User: The target is a YjgF-like protein from leotiomyceta, possibly one domain of it.

Target sequence: MKKYHSTTSPFEQRIGYYRAVRHGQQIFVSGTTAVDPTSPPSAPKILFPGDARQQAQVALTECIKAVQALGGKGAESIVRVRMFVARNDICGDVGEGFRQVLGKQNGEEFGAAATMIVVHDGFIDRDMLVEIEVDAIV

Starting minibinder: QSSSSRSQGRHFFSNIFPVEEYKTGKYKLTKESVKYNLTFMLETFEFSPELEEKAKELLKDVDNLDKEEILARLEEIKELIKQ

This is the structural model for those sequences.
Amino acid sequence: MKKYHSTTSPFEQRIGYYRAVRHGQQIFVSGTTAVDPTSPPSAPKILFPGDARQQAQVALTECIKAVQALGGKGAESIVRVRMFVARNDICGDVGEGFRQVLGKQNGEEFGAAATMIVVHDGFIDRDMLVEIEVDAIV
Amino acid sequence: QSSSSRSQGRHFFSNIFPVEEYKTGKYKLTKESVKYNLTFMLETFEFSPELEEKAKELLKDVDNLDKEEILARLEEIKELIKQ
């Protein structure tokens, strides 16, 4: 049976999707941006405009919270990360945000399979610089 | 199993608050990012009681501190993590 996790993020309500879905031992987290979850659906606010490193950190930490909410061990349970980036010139900043949250650690086996792709025309809000989805196995 | 949670908390803090890069200006230190990251750390990982107290105090004080004061407090917490 599927288990669902919702947050107060305005786009979950507007579009009709869940933050994450679990089936058996697999957890799938929806594409996540640095949107302020307390902002109203009619006026979503993007955190840290102009800062792709921090937006990547926010998106990844929100993904980690969603994994934990469905019974995962947080970052340790994540096996796949997909990062969609608004422009070529900020890929380095997004990569640094990824390294700081989920990058492998010296001397330890830690990390996930990762993809980074630049999307043409960006996202639904001009201040969104990165969108991240993850898969986890518990 | 909470043993990996403490190790990940140490890793997360050290990477999310790169104090030297803030001092040199490579990364922009903002009160908003400090508050977001401290809140996430405290909700997600286990730390020593002393470290939790220092982090909670910084979270309460951050709006009233200048950048140098925030960096000094982050360095203080970073030293506690090494213990």
């Amino acid at each position: 049976m599927k288990k669902y996790h919702s947050t107060t993020s305005p786009f979950e309500q507007r579009i009709g999707y869940y933050r994450a879905v679990r089936h058996g031992q697999q957890i799938f987290v929806s594409g996540t941006t640095a949107v302020d979850p307390t902002s109203p659906p009619s006026a979503p606010k993007i955190l840290f405009p102009g800062d792709a490193r921090q937006q990547a950190q926010v998106a990844l930490t929100e993904c980690i919270k969603a994994v934990q909410a469905l019974g995962g061990k947080g970052a340790e349970s994540i096996v796949r990360v997909r990062m969609f980036v608004a422009r070529n010139d900020i890929c380095g900043d997004v990569g640094e945000g990824f390294r700081q949250v989920l990058g492998k650690q010296n001397g330890e086996e830690f990390g996930a399979a990762a993809t980074m792709i630049v999307v043409h025309d960006g996202f639904i809000d001009r201040d969104m610089l990165v969108e991240i989805e993850v898969d986890a196995i518990v | 199993q909470s043993s990996s949670s403490r190790s990940q908390g140490r890793h997360f803090f050290s990477n999310i608050f790169p104090v030297e890069e803030y001092k040199t200006g490579k990364y922009k230190l903002t009160k908003e990012s400090v508050k977001y990251n401290l809140t996430f750390m405290l909700e997600t990982f286990e730390f020593s009681p002393e470290l939790e107290e220092k982090a909670k105090e910084l979270l309460k004080d951050v709006d009233n501190l200048d950048k140098e004061e925030i960096l000094a407090r982050l360095e203080e917490i970073k030293e506690l993590i090494k213990q």

Model: All structures and binding effects here are computed estimates that only experiments could confirm.

User: In the binder's third helix, Glu32 rests on the target's Phe48, and Ser33 on its Phe48 and Gln54. Would E32M with S33N tighten or loosen the predicted grip?

Model: Neither, likely, so the starting design remains the incumbent. Met32 also reaches the target's Leu47, and Asn33 hydrogen-bonds to its Gln54 and Gln57. Binder Phe12 loses the target's Val101, which may offset those gains.

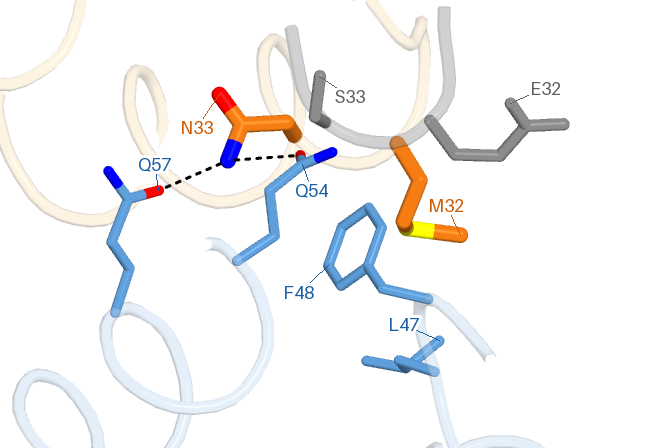
E32M and S33N near target Leu47, Phe48, Gln54 and Gln57, with old side chains gray, new ones orange and target residues blue. Only one of the repeated predictions is pictured each time, with dashes for its possible hydrogen bonds; a bond that most other predictions lack is treated as absent in the text.

User: Binder Ser7, in the first helix, has no lasting contact, and Thr44, in the third, grazes the target's Gln68. Is the S7L, T44L mutant a stronger predicted binder?

Model: No, equivalent, and the incumbent stays. Leu7 finds no partner, while Leu44 meets the target's Ile64. Binder Glu43 gains a salt bridge to target Lys65, but Tyr27 packs less against target Glu96, perhaps an even trade.

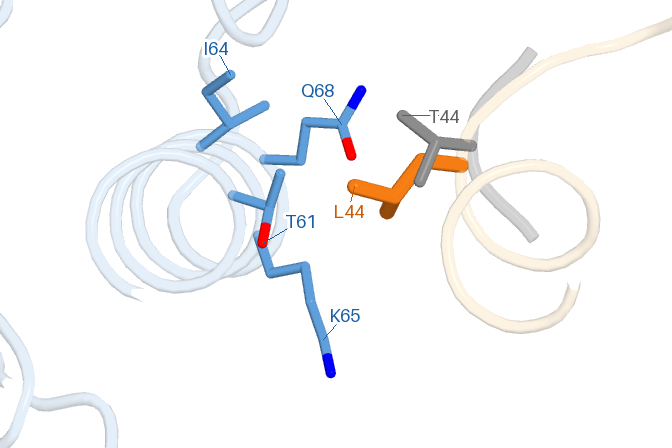
T44L beside target Thr61, Ile64, Lys65 and Gln68.

User: Binder Ser4 hydrogen-bonds to the target's Glu76, and His11 touches its Gln105. Statement: S4Y with H11S would impair recognition. True?

Model: Not true; predicted recognition stays steady, and neither replacement is kept. Tyr4 lies against target Glu76 and Ser11 still touches Gln105, suggesting that neither original side chain is essential here.

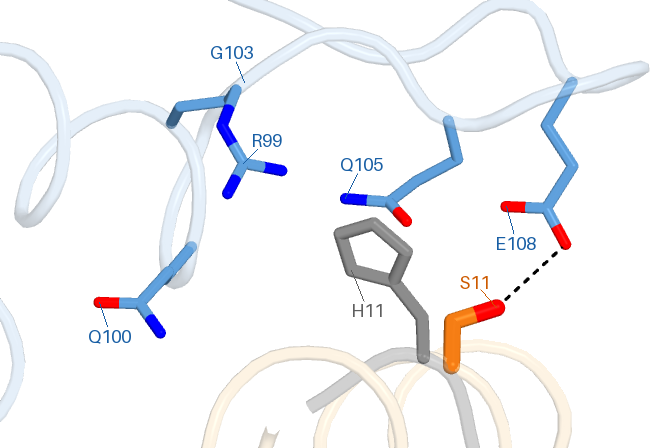
H11S near target Gln100, Gln105 and Glu108.

User: I only have budget for mutants predicted to improve binding. Does Y22L with S33P qualify? Binder Tyr22, in the second helix, skims the target's Arg53, and Ser33 meets its Phe48 and Gln54.

Model: It doesn't; predicted binding goes down. The mutant cannot be placed reliably. Proline lacks the backbone hydrogen a helix needs and may distort the third helix, though Leu22 could also contribute.

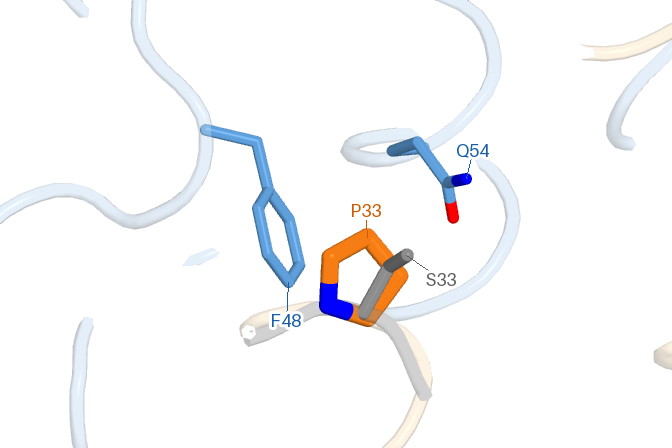
S33P beside target Phe48 and Gln54.

User: The binder's loop residue Tyr27 lies against target Arg53 and hydrogen-bonds to Glu96. Its Tyr36 covers target Val58 and hydrogen-bonds to Thr61 and Glu62. Imagine the incumbent with only Y27K and Y36V. How would affinity compare?

Model: Lower predicted affinity, so the incumbent stands. The docking is uncertain. Lysine gives up a flat ring and may put positive charge near the target's Arg53, but the two replacements cannot be separated here.

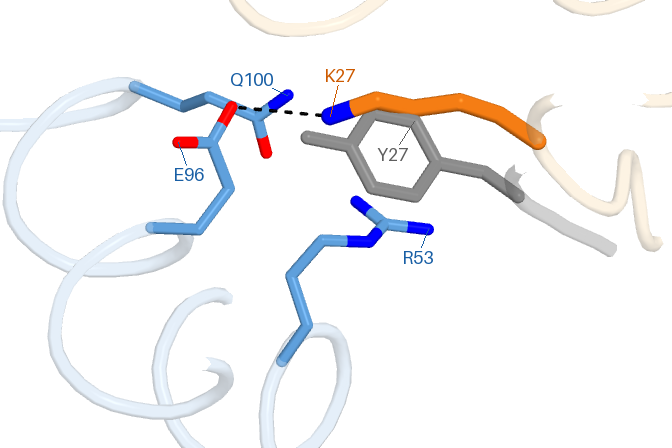
Y27K near target Arg53, Glu96 and Gln100.

User: Would Y36E with E43G tighten or loosen the grip? Binder Tyr36 contacts the target's Val58, Thr61 and Glu62, while Glu43 brushes its Lys65.

Model: Loosen it, by prediction, and no dependable arrangement emerges. Glu36 might be repelled by the target's Glu62, and glycine tends to destabilize helices.

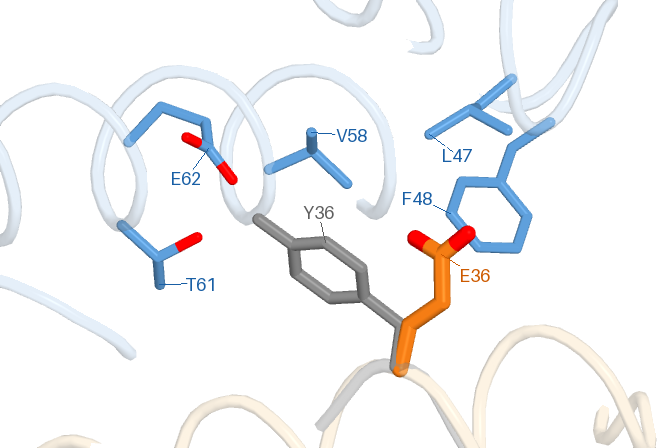
Y36E laid onto the earlier design's pose, near target Phe48, Val58, Thr61 and Glu62.

User: Is the Y22D, E32T mutant stronger than the incumbent? Binder Tyr22 only skims the target's Arg53, and Glu32 leans on its Phe48.

Model: No, it is predicted to be weaker. Its position is unresolved, so contacts offer no explanation. Aspartate and threonine both suit helices poorly, which could matter.

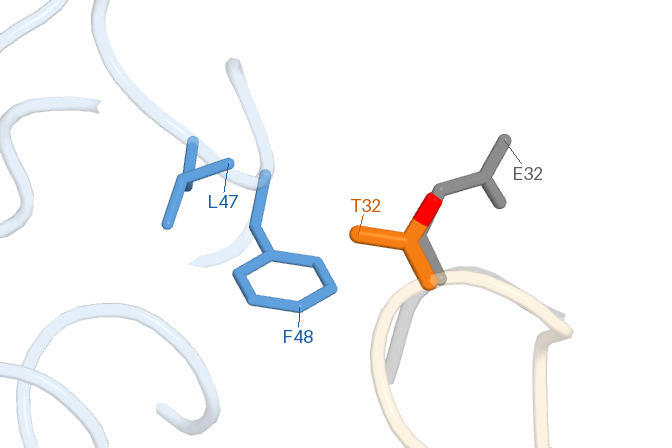
E32T beside target Leu47 and Phe48.

User: Binder Ile16 touches the target's Gln57, and Pro18, in the following loop, grazes its Gln100. Statement: I16S with P18L would impair recognition. True?

Model: Not true; predicted recognition holds about steady, and the incumbent stays. The modelled placement is doubtful, though, so this is weak evidence that either position is free to vary.

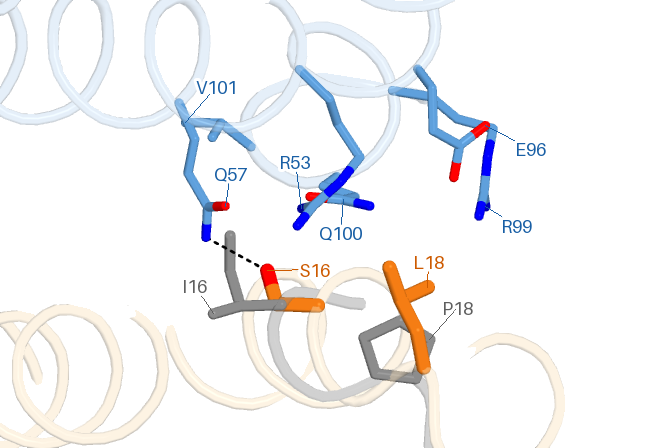
I16S and P18L near target Arg53, Gln57, Gln100 and Val101.

User: Does Y36V with F40L earn a place in my budget? Binder Tyr36 contacts the target's Val58, Thr61 and Glu62, and Phe40, a turn along, covers its Thr61, Ile64 and Lys65.

Model: It qualifies; predicted binding rises sharply, making this the incumbent. Val36 now meets the target's Leu47 and Phe48, and Leu40 its Val58 and Thr61. Binder Thr44 reaches target Thr61, Glu43 pairs with Lys65 and His11 hydrogen-bonds to Gln105, although Phe12 loses Val101. Smaller hydrophobic side chains probably let the third helix seat better. Y36V fared worse alongside Y27K, so its company evidently matters.

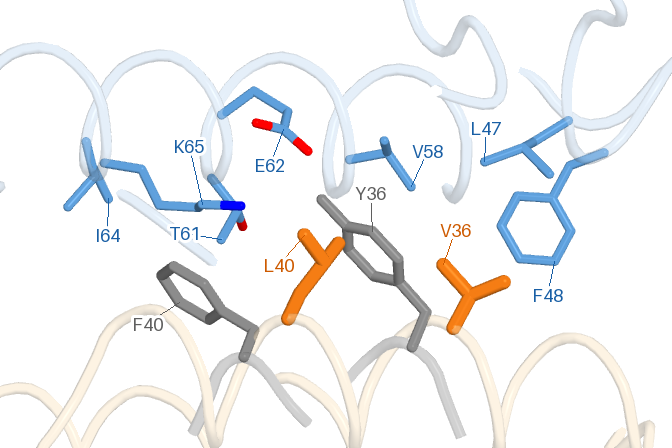
Y36V and F40L among target Leu47, Phe48, Val58, Thr61, Ile64 and Lys65.

User: Imagine adding only S7R and S33M. Binder Ser7 has no lasting partner, and Ser33 touches the target's Phe48. How would affinity compare?

Model: Higher predicted affinity, and both replacements carry forward. Arg7 forms a salt bridge with the target's Glu76, while Met33 lies on its Phe48. Binder His11 gains target Phe110, and Tyr27 a hydrogen bond to Gln100. The charge pairing and methionine's fit against a ring could each help.

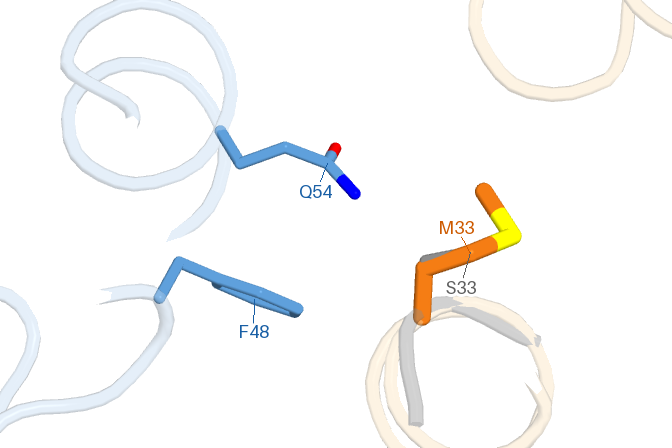
S33M beside target Phe48 and Gln54.

User: Binder His11 now rests on the target's Phe110. Thr44 nestles among its Thr61, Ile64 and Lys65, with a backbone hydrogen bond to Gln68. Would H11R with T44Y tighten or loosen the grip?

Model: Loosen it greatly, the prediction says, so the incumbent holds. No trustworthy complex emerges. Tyrosine may be too bulky for that snug site, and charged arginine may suit the target's Phe110 patch poorly.

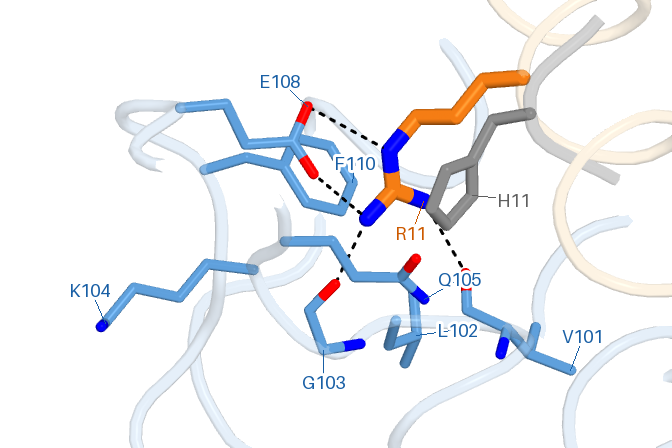
H11R near target Val101, Gln105, Glu108 and Phe110.

User: Is the H11I, N37H mutant stronger? Binder His11 contacts the target's Phe110, while Asn37, in the third helix, just reaches its Gln54.

Model: Yes, far stronger in the prediction, and it becomes the incumbent. Ile11 sits against the target's Asn106 and Phe110. His37 lies against its Phe48 and Gln57 and hydrogen-bonds to Gln54 and Gln57. Binder Gln8 also gains a hydrogen bond to target Glu109. Isoleucine plausibly suits the aromatic patch, while histidine offers both a ring and polar atoms; the credit cannot be divided.

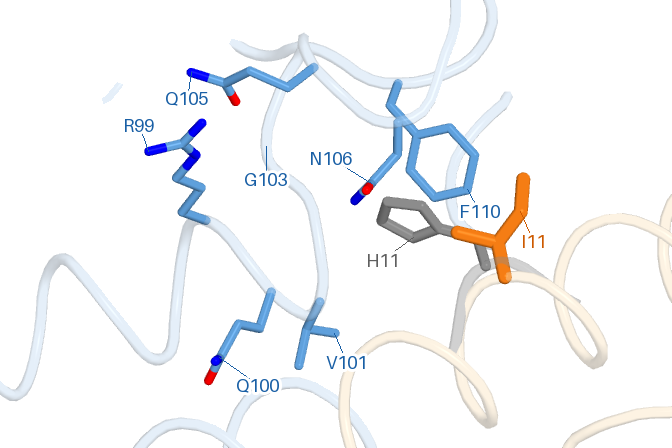
H11I near target Val101, Gln105, Asn106 and Phe110.

User: Binder Gln8 hydrogen-bonds to the target's Glu109 and the backbone of Lys73 and Ala75, and lies against Gly74, Ala75 and Phe110. Ile11 touches target Asn106 and Phe110. Statement: Q8A with I11S would impair recognition. True?

Model: True, predicted recognition is badly impaired, and the incumbent stays. Neither short side chain keeps a stable contact, which probably unmoors the first helix. Serine at 11 was tolerated in the starting design, but there it replaced a histidine resting on target Gln105.

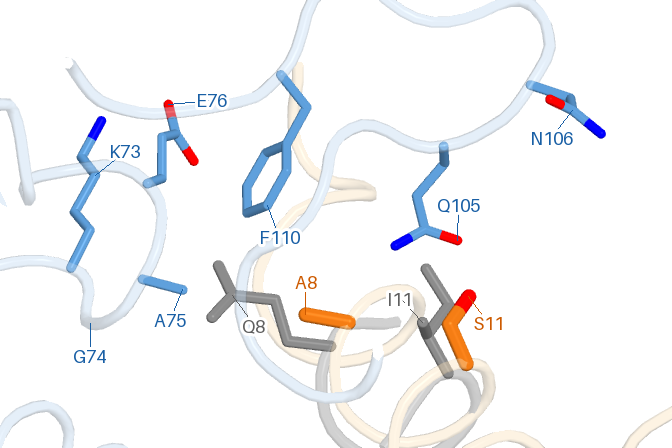
Q8A and I11S near target Lys73, Ala75, Asn106 and Phe110.

User: Would Q8M with E32K fit my budget? Binder Gln8 makes those hydrogen bonds, and Glu32 leans on the target's Phe48.

Model: It wouldn't; predicted binding falls steeply. Met8 retains only the target's Phe110, and Lys32 pairs with its Asp36. Binder Arg7, which in the incumbent pairs with target Glu109, switches to Glu108, and Ile11 trades Asn106 and Phe110 for Gln105 and Glu108. Methionine matches glutamine's size but lacks its amide, so the lost hydrogen bonds are a likely cause.

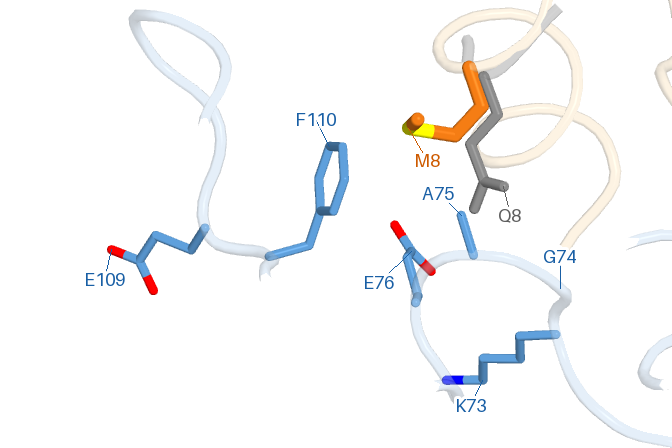
Q8M near target Lys73, Ala75, Glu109 and Phe110.

User: Binder Ile16 touches the target's Gln57, and Glu43 forms a salt bridge with its Lys65. Imagine changing only I16D and E43D. How would affinity compare?

Model: Much lower predicted affinity, leaving the incumbent in place. Asp16 hydrogen-bonds to target Gln57 and Asp43 keeps the salt bridge, but the binder shifts. Its Arg7 and Gln8 lose target Glu109, and Ile11 loses Asn106, despite new contacts nearby. Aspartate's short reach and poor fit in helices may be responsible.

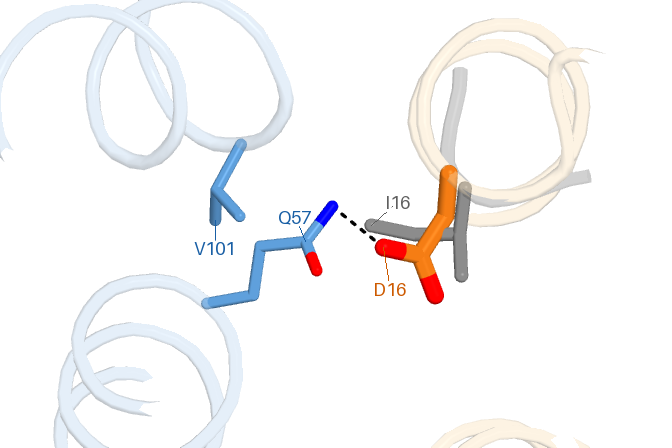
I16D beside target Gln57 and Val101.

User: Would F12Q with E32L tighten or loosen the grip? Binder Phe12 rests on the target's Thr61, and Glu32 on its Phe48.

Model: Loosen it, as modelled, so neither is kept. Gln12 hydrogen-bonds to target Thr61 and Leu32 stays on Phe48, but the first helix loses the same links to Glu109 and Asn106. The phenylalanine ring may help hold that helix in position.

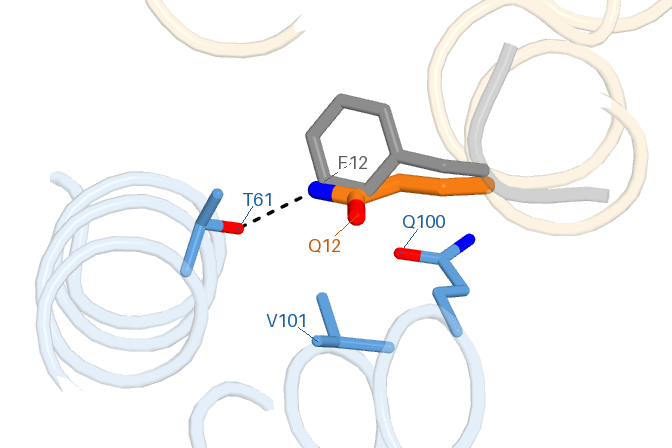
F12Q near target Thr61, Gln100 and Val101.

User: From those same contacts, is the F12E, E32D mutant stronger than the incumbent?

Model: No, it is predicted to be far weaker. Glu12 has no lasting partner, Asp32 hardly reaches target Phe48, and the binder moves. Its Gln8 loses the bonds to the target's backbone, and Arg7 loses target Glu109. A charge probably substitutes poorly for the ring beside the target's Ile64 and Val101, though Asp32 may share the blame.

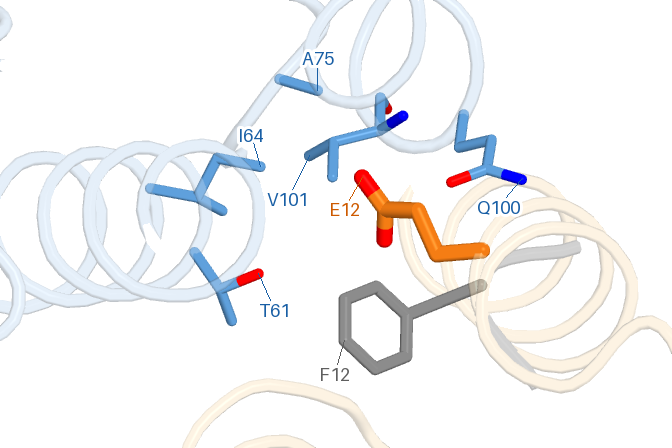
F12E among target Thr61, Ile64, Ala75 and Val101.

User: Binder Met33 and His37 both touch the target's Phe48, and His37 hydrogen-bonds to its Gln54 and Gln57. Statement: restoring the original residues with M33S and H37N would impair recognition. True?

Model: True, predicted recognition suffers, and the incumbent stays. Ser33 keeps target Phe48 and hydrogen-bonds to Gln54, but Asn37 only brushes Gln54. This suggests that the larger pair contributes, without showing which member matters more.

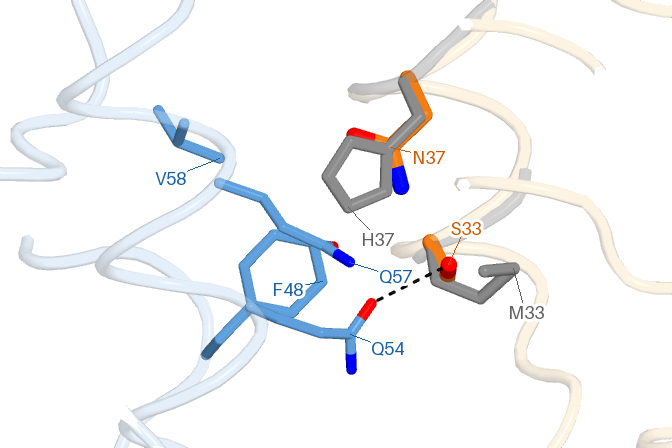
M33S and H37N near target Phe48, Gln54, Gln57 and Val58.

User: Does E32Y with E43S qualify for my budget? Binder Glu32 contacts the target's Phe48, and Glu43 lies along its Lys65, pairing with the charge.

Model: It doesn't; predicted binding drops sharply. Tyr32 covers target Leu47 and Phe48 and hydrogen-bonds to the Phe48 backbone, while Ser43 keeps just a hydrogen bond to Lys65. Binder Arg7 moves to target Glu76 and Glu108, and the first helix loses Glu109 and Ile11's contact with Asn106. Those losses and the missing Lys65 salt bridge may outweigh the added packing.

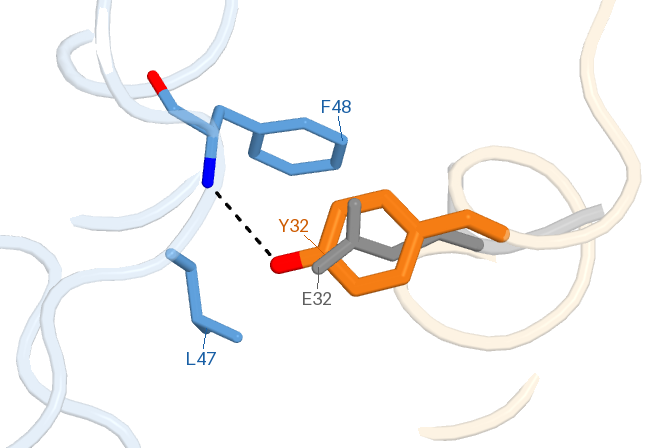
E32Y beside target Leu47 and Phe48.

User: Which design comes out best overall?

Model: The incumbent carrying S7R, H11I, S33M, Y36V, N37H and F40L. It is predicted to bind far better than the start, with a confidently modelled interface.

Final sequence: QSSSSRRQGRIFFSNIFPVEEYKTGKYKLTKEMVKVHLTLMLETFEFSPELEEKAKELLKDVDNLDKEEILARLEEIKELIKQ

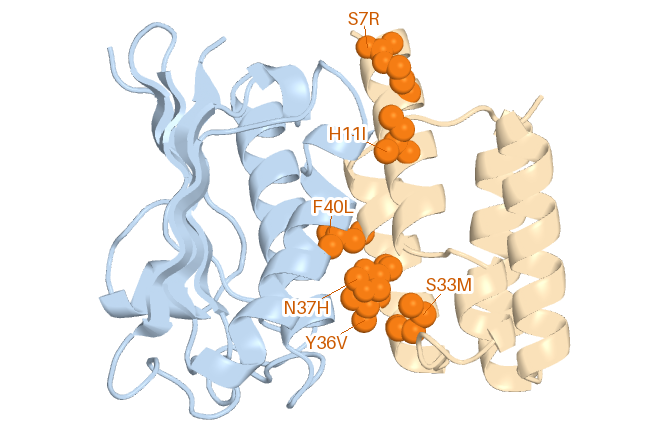
The whole final complex, with the target pale blue, the binder pale orange and side chains that differ from the start as orange spheres.

User: What does this target want from a binder?

Model: On the binder's third helix, the predictions favor moderately sized hydrophobic residues: Met33 and Val36 at the target's Phe48 loop, and Leu40 against its Val58 and Thr61. They also favor His37 bonding to the target's Gln54 and Gln57, Glu43 pairing with its Lys65, and compact Thr44 beside its Ile64.

On the first helix, they favor Arg7 near the target's acidic Glu109, the Gln8 amide bonding to the backbone of its Lys73 and Ala75, and nonpolar Ile11, Phe12 and Ile16 against its Phe110, Thr61 and Gln57, respectively. Between these helices, binder Asn15 hydrogen-bonds to target Gln100 and Asn106, and Tyr27 to Glu96 and Gln100.

They disfavor binder mutants with proline or glycine in the third helix, acids at 12, 16 or 36, arginine at 11 combined with tyrosine at 44, or the loss of Gln8, Tyr27 or Glu43. No mutant altering Glu32 improves predicted binding. Every replacement came paired with another, so these preferences for single positions remain inferences.